# Reshaping a nanobody against an Actinoplanes MarR-family regulator

We start with a 117-residue nanobody whose three CDR loops, with some help from the framework, rest against a MarR-family transcriptional regulator from Actinoplanes. Every structure here is computed, and every effect comes from comparing predicted interfaces, with nothing measured.

The target sequence: MTDPVAEPAAYWTGAAHRALIAFTRAREAELGLTHAQFCLLRALTERDDRTLQDLNRDLRAHLLTTDDLAAEAESLLDRHLVTVDRHGRLRITAAGHTARDEQSRHLPEIAARIHAGIPDADYNAALSVLRQIVTNVS

The starting nanobody: QVQLQESGGGLVQPGGSLRLSCAASGFIDSIVFMRWYRQAPGEEREFVAFIDVNDGWTNYADSVKGRFTISRDNGKNTLYLQMNSLKPEDTAVYFCVARPANEPPSWGQGTQVTVSS

Numbering runs sequentially along each chain, without an antibody scheme. The binder's F33, F50 and W57 gather around the target's L52. Its R35 and R99 form salt bridges with the target's E74, and R99 also reaches D78. Its V32, N54, A101 and N102 line the target's strand and loop from V84 to H87. Each trial edits the best design so far, which we call the parent sequence.

Trial 1. We begin in CDR3 with R99I and A101F. Benchmarked against the parent sequence, this variant ranks far lower for predicted binding. R99 pairs with the target's E74 and D78, while A101 sits against D85 and R86. The variant has no reliable placement. Lost charge or added bulk could be responsible, and we cannot separate them.

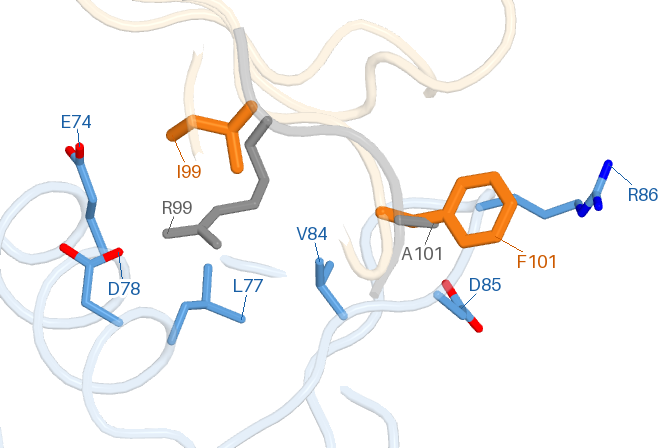
R99I and A101F near the target's E74, D78, D85 and R86, with old side chains gray, new ones orange and target residues blue. Here and below, any dashes link polar atoms that lie close in one sampled model; some don't hold up in repeat predictions, and the text doesn't count them.

Trial 2. Once N54S is in CDR2, predicted affinity is much lower. N54 hydrogen-bonds to the backbone of the target's R86 and touches H87. With serine, the model cannot settle on a pose. A shorter side chain might miss that bond in this setting, but we have no structure to confirm it.

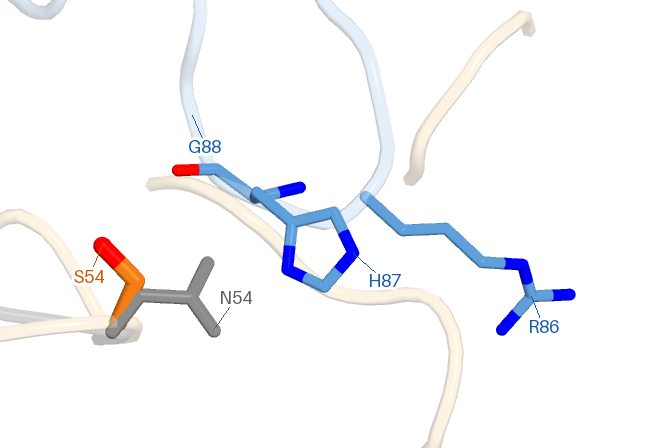
N54S laid onto the earlier design's pose, beside the target's R86, H87 and G88.

Trial 3. The binder with M34S, in CDR1, is expected to bind far less avidly than the parent sequence. M34 has no lasting contact with the target, yet the pose becomes uncertain. This position usually points into a nanobody's core, so serine may leave the loop poorly supported.

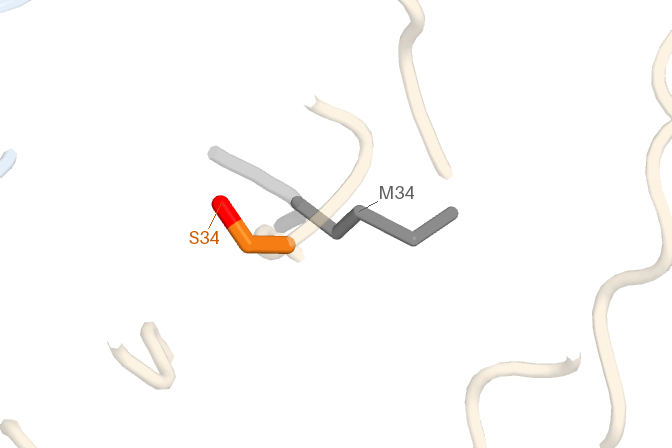
M34S laid onto the earlier design's pose, with no target residue close enough to draw.

Trial 4. Set against the parent sequence, the CDR1 variant I28W ranks far lower for predicted binding. I28 also stays clear of the target, and again no dependable pose emerges. The contacts offer no explanation, though a bulky tryptophan could distort the loop.

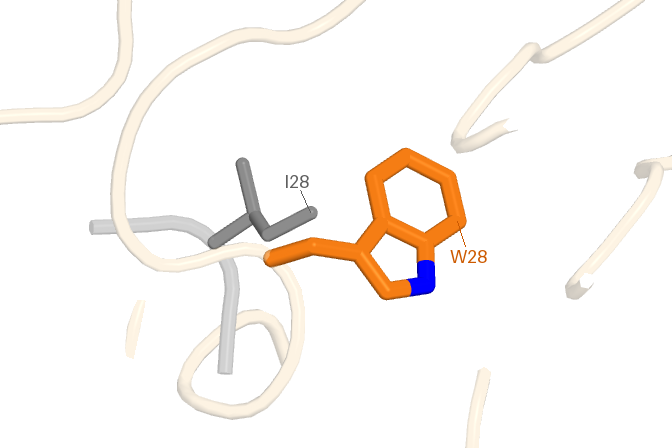
I28W laid onto the earlier design's pose, with no target residue in range.

Trial 5. With N102Q in CDR3, predicted affinity is higher. Both residues make a backbone-to-backbone hydrogen bond with the target's V84, so the contacts do not show what the longer side chain adds. We carry N102Q forward.

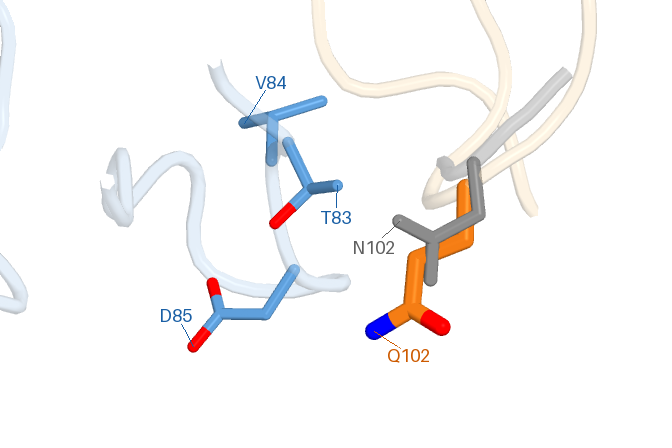
N102Q beside the target's T83, V84 and D85.

Trial 6. The binder with N54I and W57Y, both in CDR2, is predicted to bind much less avidly than the parent sequence. N54 bonds to the target's R86 backbone, and W57 covers L52, Q53, N56 and A70. The variant cannot be placed with confidence. An isoleucine side chain cannot hydrogen-bond, and tyrosine is smaller than tryptophan, but this trial isolates neither edit.

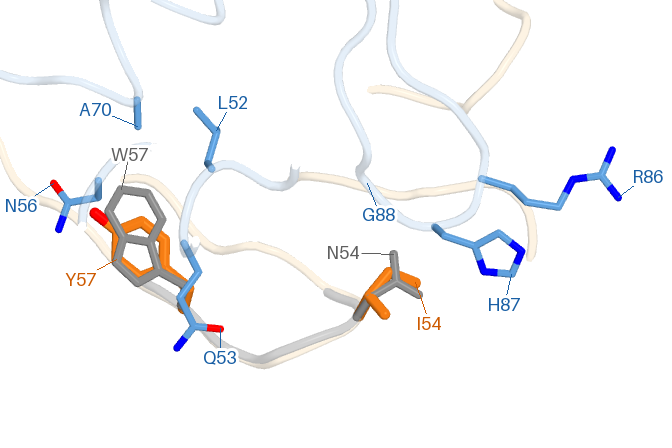
N54I and W57Y laid onto the earlier design's pose, near the target's L52, Q53, N56, R86 and H87.

Trial 7. Next come N54S and G56R in CDR2. Compared with the parent sequence, this variant ranks higher for predicted binding. S54 hydrogen-bonds to the backbone of the target's H87, where N54 used R86. Binder position 56 makes no steady contact before or after, and the target's L90, A71 and A70 each lose a contact. N54S fared badly in trial 2, so its effect seems to depend on context, perhaps G56R, the Q102 now present, or both. We keep both edits.

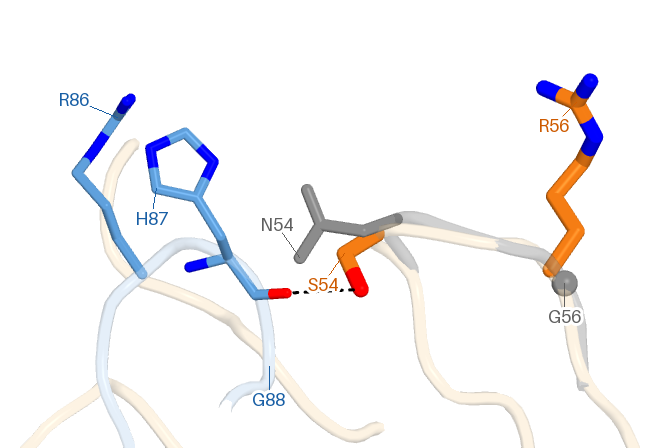
N54S and G56R with the target's R86, H87 and G88.

Trial 8. Once W57Y goes in by itself, predicted affinity rises. Tyrosine covers the same target residues as tryptophan: L52, Q53, N56 and A70. The binder's V53 now meets H87 and its R56 meets Q53, although the S54 hydrogen bond, F33's contact with V84 and R35's packing against E74 are lost. The smaller ring may let CDR2 settle differently. This casts suspicion on N54I in trial 6, though the background has changed. W57Y joins the parent sequence.

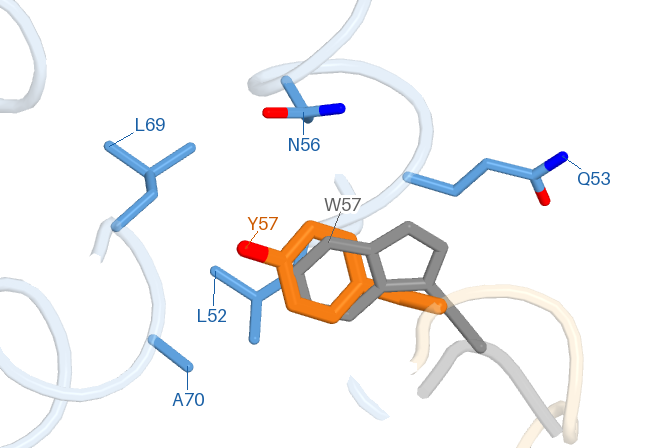
W57Y against the target's L52, Q53, N56 and A70.

Trial 9. The binder with D52F, in CDR2, is expected to bind far less avidly than the parent sequence. D52 has no regular partner on the target, whereas phenylalanine reaches T51. The binder's R35 regains its packing against E74, but F33 loses the target's L52, and the new contacts of V53 and R56 disappear. The ring probably displaces more useful packing than it adds.

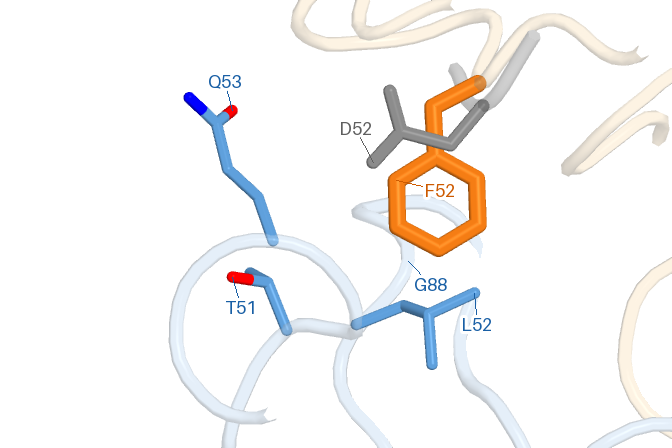
D52F near the target's T51, L52, Q53 and G88.

Trial 10. Benchmarked against the parent sequence, the CDR3 reversal Q102N ranks about equally for predicted binding. Both residues hydrogen-bond to the backbone of the target's V84, and asparagine also touches T83. Glutamine's earlier advantage does not show in this background, but Q102 stays.

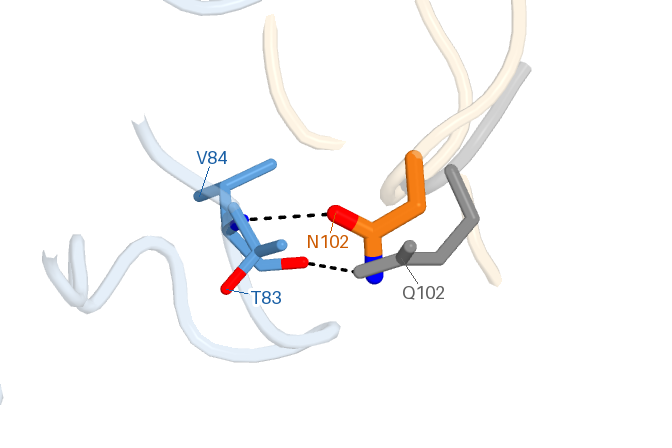
Q102N beside the target's T83 and V84.

Trial 11. With N59H in CDR2 and R99K in CDR3, predicted affinity falls sharply. N59 hydrogen-bonds to the target's D68, while histidine only rests against it. R99 bridges to E74 and D78 and lies along L77, whereas lysine just grazes E74. Positive charge alone apparently does not reproduce arginine's reach, although either edit could drive the decline.

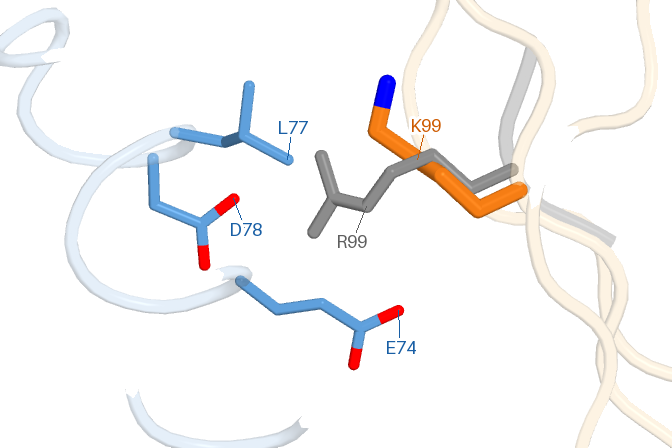
R99K near the target's E74, L77 and D78.

Trial 12. The binder with D29S and R35K, both in CDR1, is predicted to bind less avidly than the parent sequence. Serine gives up D29's faint contact with the target's R86, and lysine keeps R35's salt bridge with E74. Preserving that bridge does not protect the pair of edits, and we cannot say which one costs more.

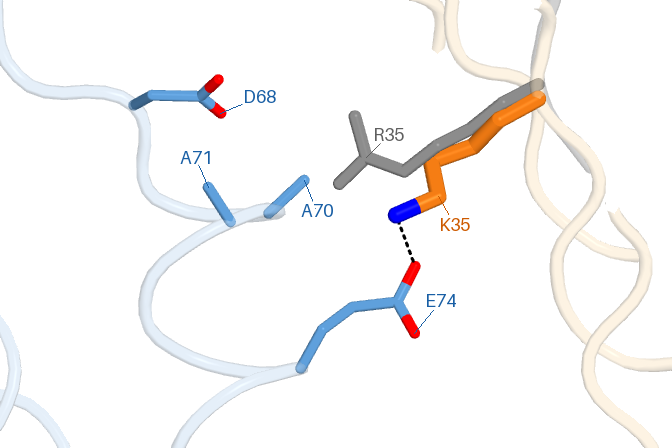
R35K with the target's D68, A70, A71 and E74.

Trial 13. Relative to the parent sequence, the CDR2 variant Y57R ranks far lower for predicted binding. Y57 lies across the target's L52, Q53, N56 and A70, and with arginine no convincing pose is found. Since tryptophan and tyrosine both fit, this uncharged patch seems to prefer an aromatic face to a flexible, charged chain.

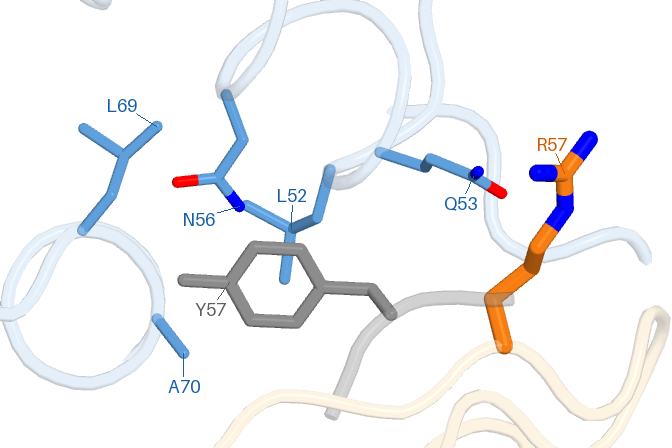
Y57R by the target's L52, Q53, N56 and A70.

Trial 14. Once R35H is in CDR1, predicted affinity is lower. Histidine replaces the salt bridge to the target's E74 with a hydrogen bond and close packing. The binder's F33 leaves E74 and picks up V84, and V32 reaches G88. These new contacts apparently do not make up for what is lost.

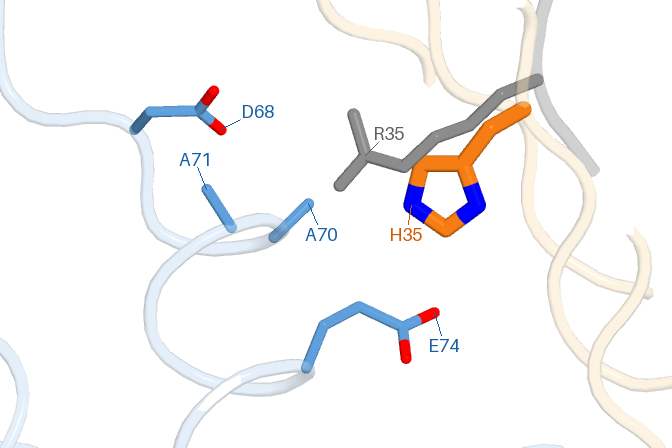
R35H with the target's D68, A70, A71 and E74.

Trial 15. The binder with I31L, in CDR1, is expected to bind about as avidly as the parent sequence. Neither side chain holds a contact with the target. Around the target's R86, the binder's D29 gains a salt bridge and S30 a hydrogen bond to the backbone, while V32 lets go. The exchange brings no clear benefit, so I31 stays.

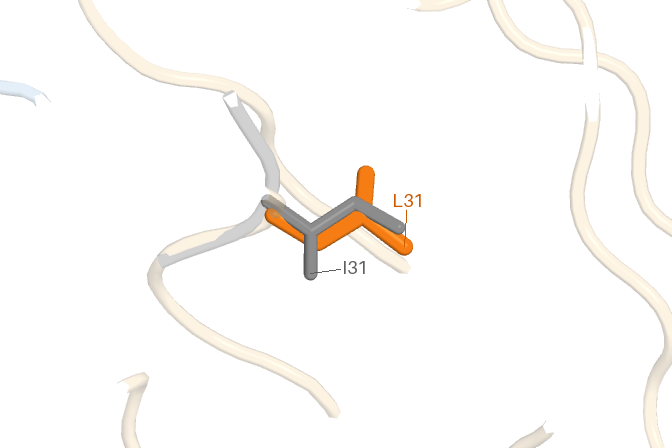
I31L, with no target residue near enough to show.

Trial 16. Against the parent sequence, the CDR1 variant F33Y ranks lower for predicted binding. Both rings touch the target's L52, E74 and L77, so the contacts alone do not explain it. The added hydroxyl may be costly to bury beside two leucines.

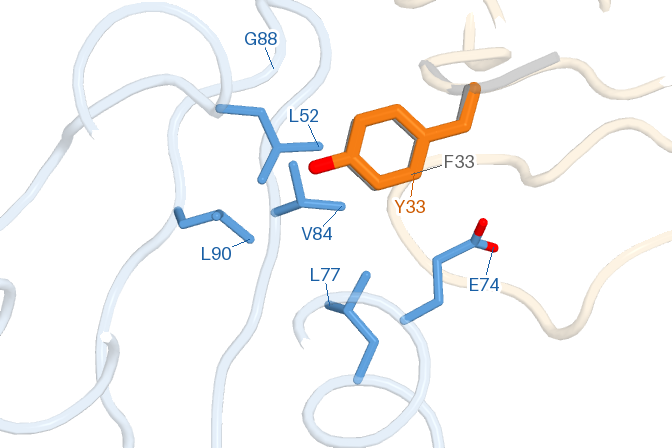
F33Y among the target's L52, E74, L77, V84 and L90.

Trial 17. With R35F in CDR1, predicted affinity is higher. The salt bridge to the target's E74 goes, the ring lies against A70 and E74, and the pose shifts. The binder's F33 leaves E74 and gains V84, G88 and L90, while V53 and R56 lose H87 and Q53. Histidine also gave up the bridge, but phenylalanine is larger and less polar, and it may compensate by covering A70 and seating F33 better. We keep R35F.

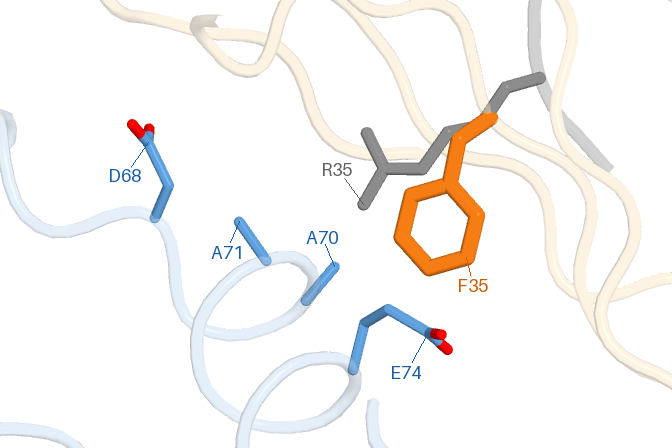
R35F with the target's D68, A70, A71 and E74.

This last variant is the best overall, carrying R35F, N54S, G56R, W57Y and N102Q. Its modelled interface is confident, and its predicted binding is far better than that of the starting design.

The final nanobody: QVQLQESGGGLVQPGGSLRLSCAASGFIDSIVFMFWYRQAPGEEREFVAFIDVSDRYTNYADSVKGRFTISRDNGKNTLYLQMNSLKPEDTAVYFCVARPAQEPPSWGQGTQVTVSS

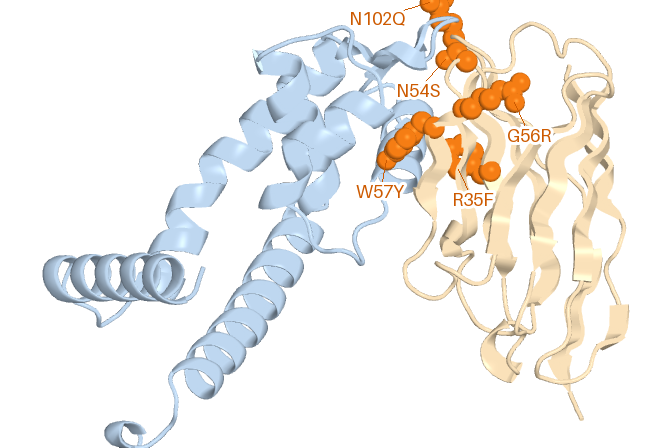
The whole final complex, with the target pale blue, the binder pale orange and side chains that differ from the start as orange spheres.

So what does this target want? The predictions favor an aromatic center on the binder. F33 sits among the target's L52, L77, V84, G88 and L90, F35 covers A70 and E74, and Y57 lies across L52 and Q53 while hydrogen-bonding to N56. The binder's F47 and F50, never edited, extend that surface around A70.

At the edges, they favor keeping R99 paired with the target's E74, though it was only ever replaced alongside another edit. They also favor a small hydrogen-bonding side chain at binder position 54 for the H87 loop, with serine succeeding only in designs that also carry R56 and Q102. Position 102 accepts either amide in the later background.

They disfavor tyrosine at binder position 33, histidine at 35, phenylalanine at 52 and arginine at 57. They also argue for leaving the binder's I28 and M34 alone, since edits there undo the predicted pose even though neither residue holds on to the target.